# Editing a minibinder against a Rhodococcus dehydrogenase-domain protein

The target was the alcohol dehydrogenase iron-type/glycerol dehydrogenase GldA domain-containing protein from Rhodococcus sp. 1168.

Target sequence: MKLGPGAVEGLGDVLTDLALERPLLVTDSFMVGNGSADRLVAIIKAAGKSVAVFSKTVPDPTTDSLQAGIDAVKEHQADSVIGFGGGSPMDTAKALAAIPFS

Starting binder: DKVLKKVHDELQKLTPYSLELDMRRLPDGVSSIFSVNVGDPDDPDGDYQLWFQPLPPLVAKNDKELFDKMSKVVIFGGKLYDEVINN

Structure prediction before any mutation:
Amino acid sequence: MKLGPGAVEGLGDVLTDLALERPLLVTDSFMVGNGSADRLVAIIKAAGKSVAVFSKTVPDPTTDSLQAGIDAVKEHQADSVIGFGGGSPMDTAKALAAIPFS
Amino acid sequence: DKVLKKVHDELQKLTPYSLELDMRRLPDGVSSIFSVNVGDPDDPDGDYQLWFQPLPPLVAKNDKELFDKMSKVVIFGGKLYDEVINN
Repeated sequence: MKLGPGAVEGLGDVLTDLALERPLLVTDSFMVGNGSADRLVAIIKAAGKSVAVFSKTVPDPTTDSLQAGIDAVKEHQADSVIGFGGGSPMDTAKALAAIPFS
Repeated sequence: DKVLKKVHDELQKLTPYSLELDMRRLPDGVSSIFSVNVGDPDDPDGDYQLWFQPLPPLVAKNDKELFDKMSKVVIFGGKLYDEVINN
């Protein structure tokens, strides 16, 4: 486990090294409600990156739920997906990442 | 694939968290779709997971490049987990 002030400083460097500027955060209402999603957003913004949030995830992604996520990826022009929370956001994030975007 | 398993084992050494990787071999070499899931080692499928994947997936030409690119993703996931979950 890496602890201390240096961990925050490294986040921007990692994203920059990977040439990623526009992550989409895929999360659930639990992480939004407890403030953890806002904390993650703040960390990504502090690294100088443009982050958008999609929180309308469900346990088994439906066509409608997945389409809303696709729209969020396109509207943000996301270059990466960050899934955060339990199984529902993980399933949605993985489904979005499997879709070819042009 | 013995190469991808070796890469996974080496990447696991970079983090105390549970680590699941999605890597695939492509026809033209060691090239993979890269994703990282970090979680609580005692509850890896629980409510506190962090998953990360570039779009499009990262591609590597060989084992060394694969490890180098994935190590950055693994370290990134661990740092985010530290800051958000363990604060």

Every structure and change in binding described here came from computation, and none was measured.

## L11→Y/S32→V

The first mutant changed binder L11, in helix 1, and S32, in strand 2, neither in steady contact with the target. It scored above the starting design and became the reference, the design to build on and beat. The new side chains also stayed off the target, although binder K79 now reached target V14. Any benefit was probably indirect, perhaps through the binder's own fold.

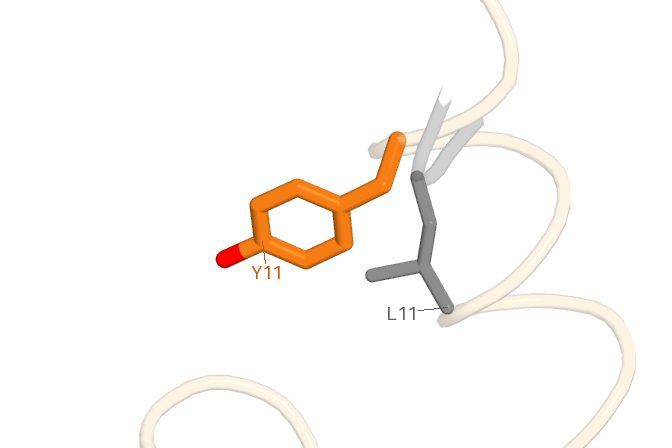
L11→Y, with the old side chain gray and the new one orange; target residues, blue in close-ups, are too distant to appear here. Only one of the repeated predictions is pictured each time, with dashes for its possible hydrogen bonds; the text goes by what most predictions agree on, which may be fewer bonds.

## D43→N/F76→V/E83→H

Binder D43 only grazed target F30. In helix 2, F76 lay against target L11, V14, L15 and I82, while E83 met target R39 and I43. Replacing all three was predicted to weaken binding greatly. The binder shifted, V76 reached only target G10 and V14, and H83 merely brushed A7. Valine was probably too small for that hydrophobic patch, though the other edits may have contributed.

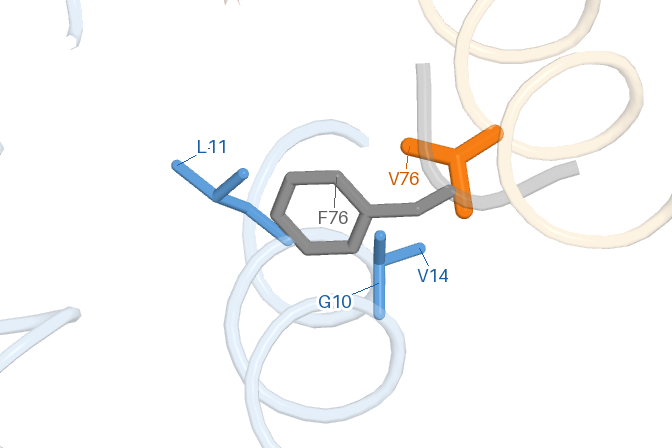
F76→V near target G10, L11 and V14, with the old binder overlaid on the new pose.

## Q49→S/K72→H

Serine replaced binder Q49, which sat in strand 3 against target G85 and M90, and histidine replaced K72, which formed a salt bridge with target D17. This mutant scored far below the reference. S49 kept both partners, but H72 lost its hold on the target. A shorter, mostly neutral histidine is a poor substitute for lysine, making the missing salt bridge a likely cause.

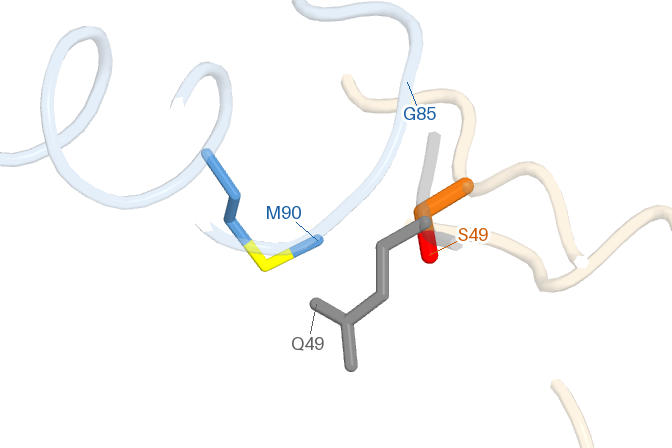
Q49→S beside target G85 and M90.

## L55→F/P56→A/L80→W

In a binder loop, L55 nestled among target residues A78 to V81 and A97, with P56 against D79. Binder L80 touched target L11, L40 and I82. With these three changed, predicted binding was far weaker. The mutant could not be placed reliably, so no contacts explained the result; crowding by two bulkier rings was one possibility.

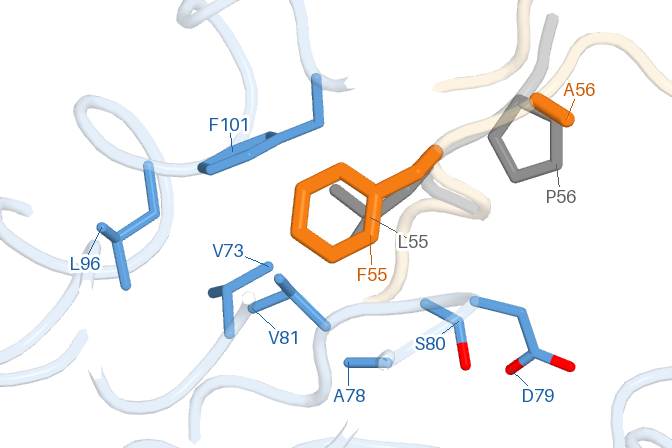
L55→F/P56→A with target residues including A78, D79, S80 and V81.

## Q53→L/K72→R/E83→F

These edits replaced binder Q53, whose backbone paired with target V81; K72, the partner of target D17; and E83, which hydrogen-bonded to target R39. The result fell far below the reference. Yet the pairing and salt bridge survived, and F83 lay against target V8, R39, L40 and I43. Losing the hydrogen bond to R39 may have mattered, but the contacts did not fully explain the drop.

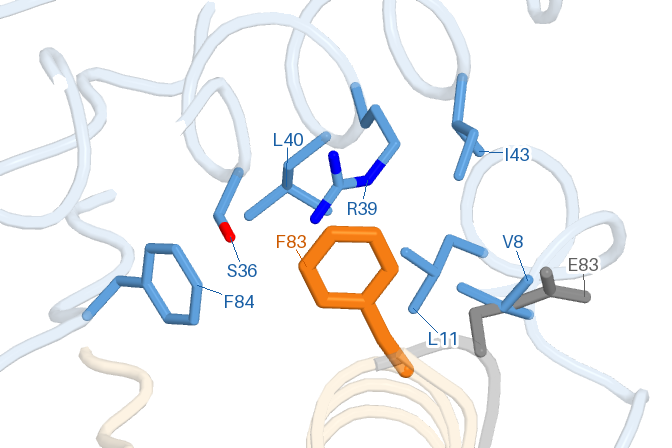
E83→F among target residues including V8, R39, L40 and I43.

## D47→R/L55→F/V84→A

Binder D47 skimmed target G85 and G86, L55 occupied its site around target V81, and V84 rested on target F84. Editing them together was predicted to weaken binding sharply. The binder moved, F55 reached target F101 but lost A78 and A97, and A84 made no lasting contact. Plausibly the ring fitted the leucine site poorly and alanine was too short.

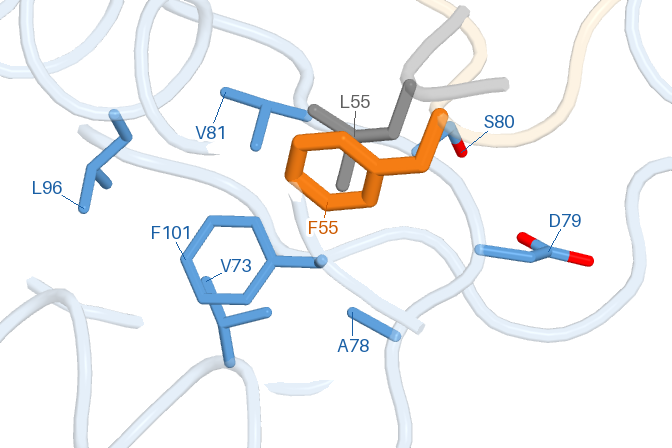
L55→F with target residues including D79, S80, V81 and F101.

## Q49→Y/W51→R/N87→Q

Binder Q49 and W51 made backbone hydrogen bonds to target G85 and G83, respectively. Both touched target M90, and W51 also met V81, A93 and K94. The binder's terminal N87 grazed target R39. This mutant was predicted to strengthen binding and became the reference, carrying all three edits forward.

Both backbone bonds remained, R51 lay along target M90, A93 and K94, and Q87 settled against R39. Arginine's long stem may have supplied packing while its charged tip stayed hydrated, and glutamine offered extra reach. No single edit could be credited.

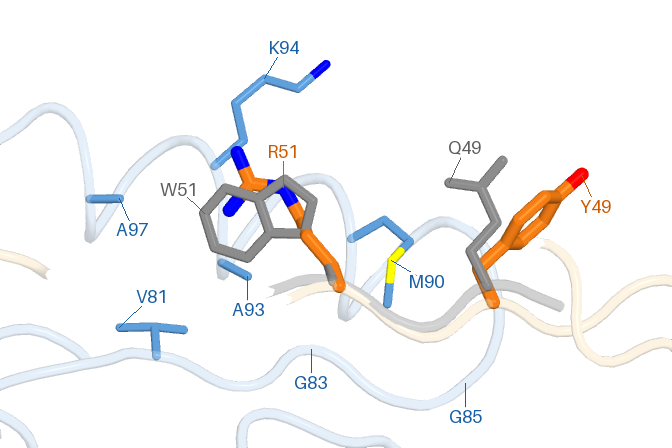
Q49→Y/W51→R with target residues including G83, G85, M90, A93 and K94.

## Y49→I/R51→W/G78→I

Binder Y49 and R51 both leaned on target M90, while G78 scarcely reached target L3. Swapping in isoleucines and tryptophan scored below the reference. W51 added target V81 and I78 pressed on L3, but binder K69, K72 and K79 lost contacts with target L18 or V14. The new packing may have come at the expense of helix 2.

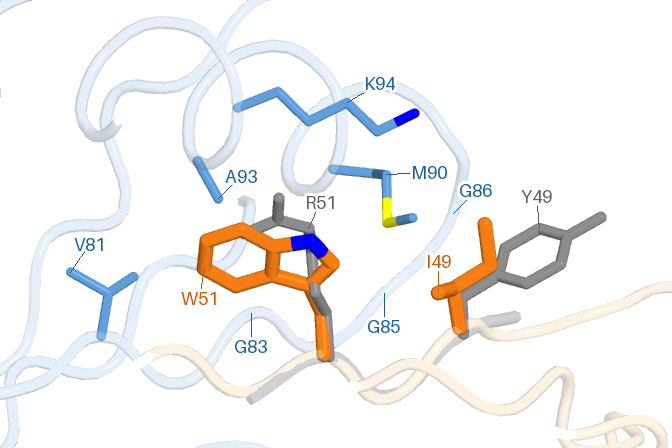
Y49→I/R51→W near target V81, G83, G85 and M90.

## L14→K/Y49→I/R51→W

Here the same strand edits, both facing target M90, accompanied lysine at binder L14, a loop residue touching target L3. Predicted binding weakened. I49 and W51 kept their predecessors' contacts, whereas K14 left L3. A charged side chain probably suited that leucine less well, though its effect was not isolated.

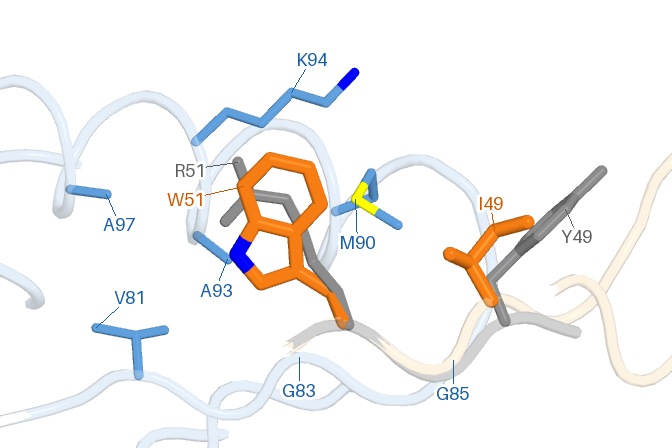
Y49→I/R51→W beside target G85, M90, A93 and K94.

## L14→K/R51→W

This mutant kept Y49 and changed binder L14, on target L3, and R51, on the target helix bearing M90. It too scored below the reference. K14 again lost L3, while W51 retained arginine's partners. Isoleucine at 49 was therefore not needed for a decline, and either remaining edit could have been responsible.

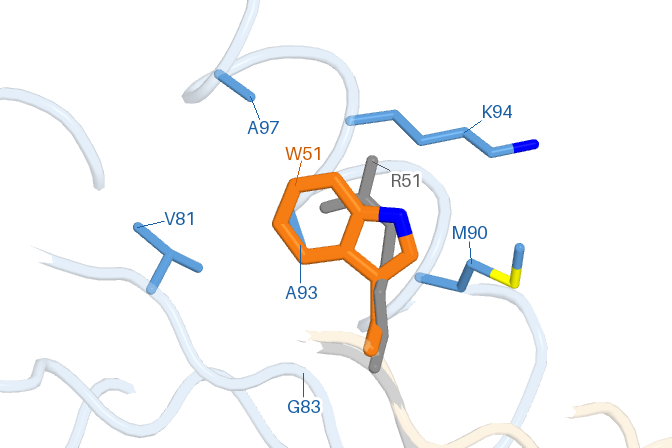
R51→W near target G83, M90, A93 and K94.

## R51→W/G78→I

Tryptophan replaced binder R51, which touched target G83, M90, A93 and K94, and isoleucine replaced G78, at the fringe of target L3. The pair was predicted to weaken binding. W51 traded target K94 for P89, and I78 found no steady partner, so the added bulk apparently bought little.

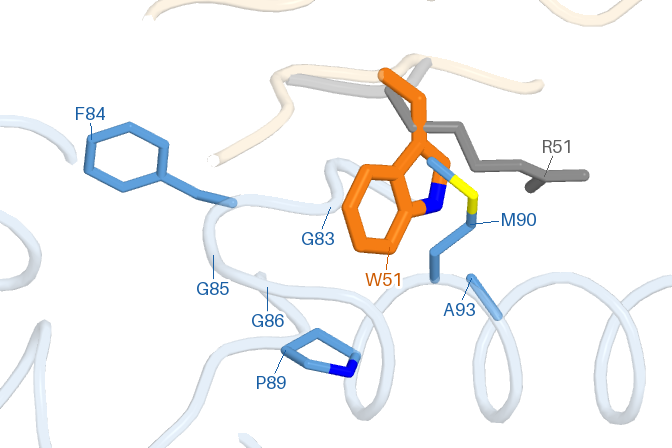
R51→W beside target G83, P89, M90 and A93.

## D22→S/Y49→I/R51→W

Binder D22, in strand 1, had no regular target contact, while Y49 and R51 shared target M90. Their replacement scored below the reference. S22 stayed off the interface, and W51 added target V81 and A97, but binder K69 and K72 lost target L18 and V14, respectively. Broader packing at 51 seemingly did not compensate for changes elsewhere.

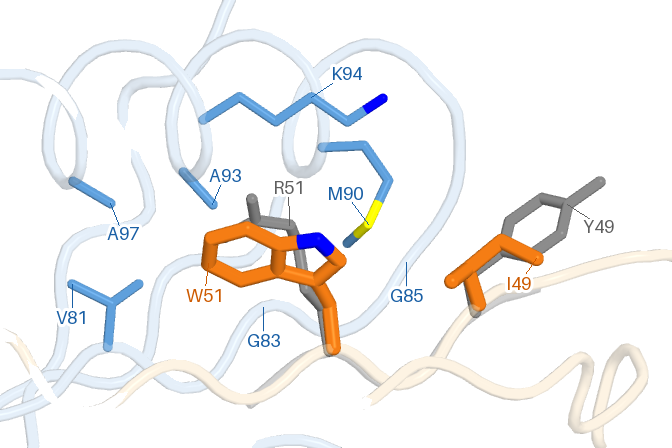
Y49→I/R51→W with target residues including V81, G85, M90 and A97.

## R51→W/K79→V

Binder R51 lay against target M90, A93 and K94. K79 hydrogen-bonded to the backbone of target A7 and E9 and touched L11 and V14. Binding was predicted to weaken with these two edits. W51 moved toward target V26, F84 and P89, while V79 touched A7 and L11 without hydrogen bonds. Valine lacks lysine's amino group, which probably contributed.

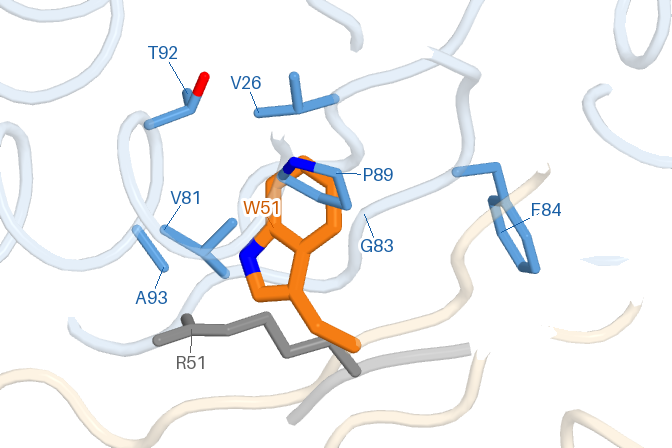
R51→W among target residues including V26, V81, F84 and P89.

## L14→F/Y49→W/I75→V

Binder L14 and I75 both contacted target L3, and Y49 rested on target M90. With larger residues at 14 and 49 and a smaller one at 75, the mutant scored far below the reference. W49 preserved tyrosine's contacts, but the binder shifted and neither F14 nor V75 held L3. That small hydrophobic cluster may have depended on side-chain shape.

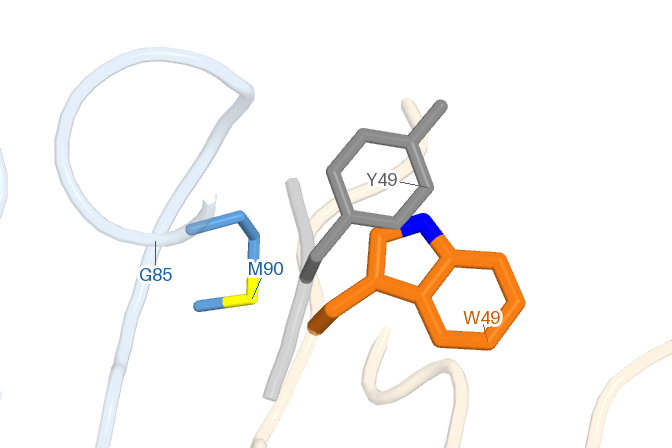
Y49→W beside target G85 and M90.

## E10→I/R51→H

Isoleucine replaced binder E10, off the interface in helix 1, and histidine replaced R51, on target G83, M90, A93 and K94. The prediction was a large weakening of binding. H51 kept those partners, but the pose changed and neighbouring F52 lost target S80 and I82. The contacts did not reveal which edit caused the movement.

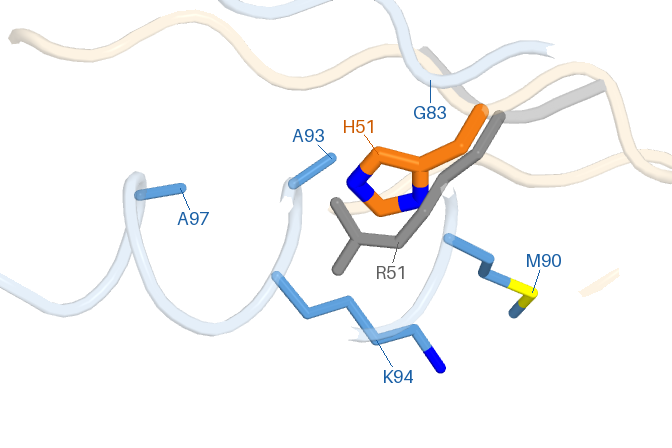
R51→H near target G83, M90, A93, K94 and A97.

## Y11→L/P54→E

Binder Y11, lightly touching target L3, reverted to leucine, and P54, against target L20, became glutamate. This scored far below the reference. E54 still met L20, but the binder was displaced and its L11 made no steady contact. Putting a charge beside leucine, or removing proline's rigidity, could have unsettled the end of strand 3.

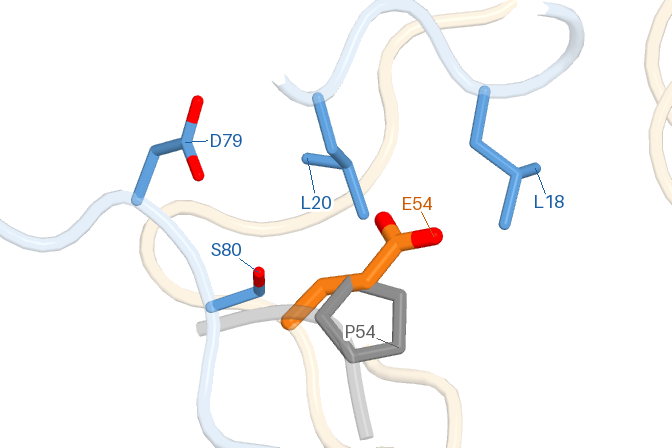
P54→E near target L18, L20, D79 and S80.

## R51→W/K79→V/Q87→N

Before these edits, binder R51 lay along target M90, K79 bonded to target A7 and E9, and Q87 rested on target R39. The mutant scored below the reference. W51 kept arginine's contacts and N87 gained a hydrogen bond to R39, but binder E83 lost its own, and V79 again made none. Those missing polar links offered a possible explanation.

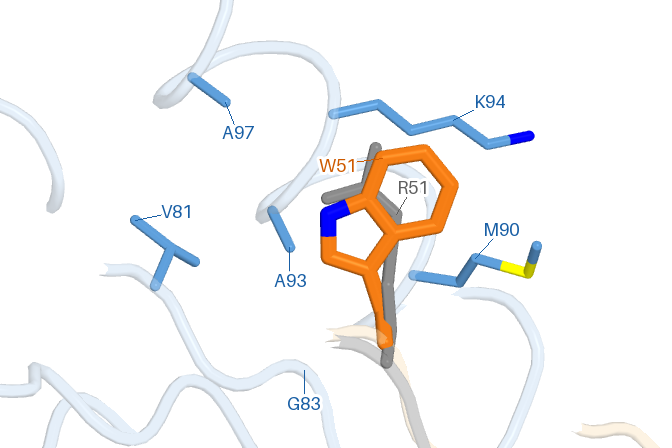
R51→W with target residues including G83, M90, A93 and K94.

## L11→Y/S32→V/Q49→Y/W51→R/N87→Q

The best design overall carried these five edits and scored far above the start, with a confidently predicted interface.

Final binder: DKVLKKVHDEYQKLTPYSLELDMRRLPDGVSVIFSVNVGDPDDPDGDYYLRFQPLPPLVAKNDKELFDKMSKVVIFGGKLYDEVINQ

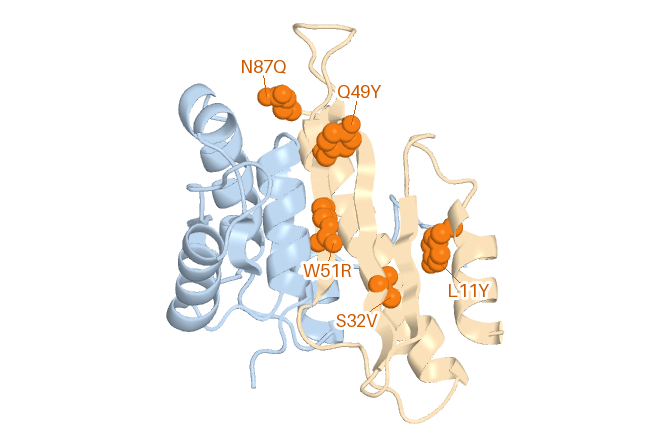
The final complex, with the target pale blue, the binder pale orange and side chains differing from the start as orange spheres.

What did this target want? The predictions favored backbone pairing of binder positions 49, 51, 53 and 55 with target G85, G83, V81 and D79. Along that stretch, they preferred tyrosine at 49, arginine at 51, proline at 54 and leucine at 55, with aromatic Y48 and F52 adding packing. Every return to W51 scored lower, though always alongside other edits.

On the binder's helix 2, they favored hydrophobic F76, L80 and V84 against the target's nonpolar surface, and I75 joining loop residue L14 on target L3. Long polar side chains completed the interface: K72 for target E9 and D17, K79 for the target backbone, and E83 and Q87 for target R39.

Because edits came in groups, each preference remained an inference. The predictions argued against mutants that shrank binder positions 75, 76 or 84, put rings at 55 or 80, placed charges at 14 or 54, or gave up polar links for more hydrophobic contact.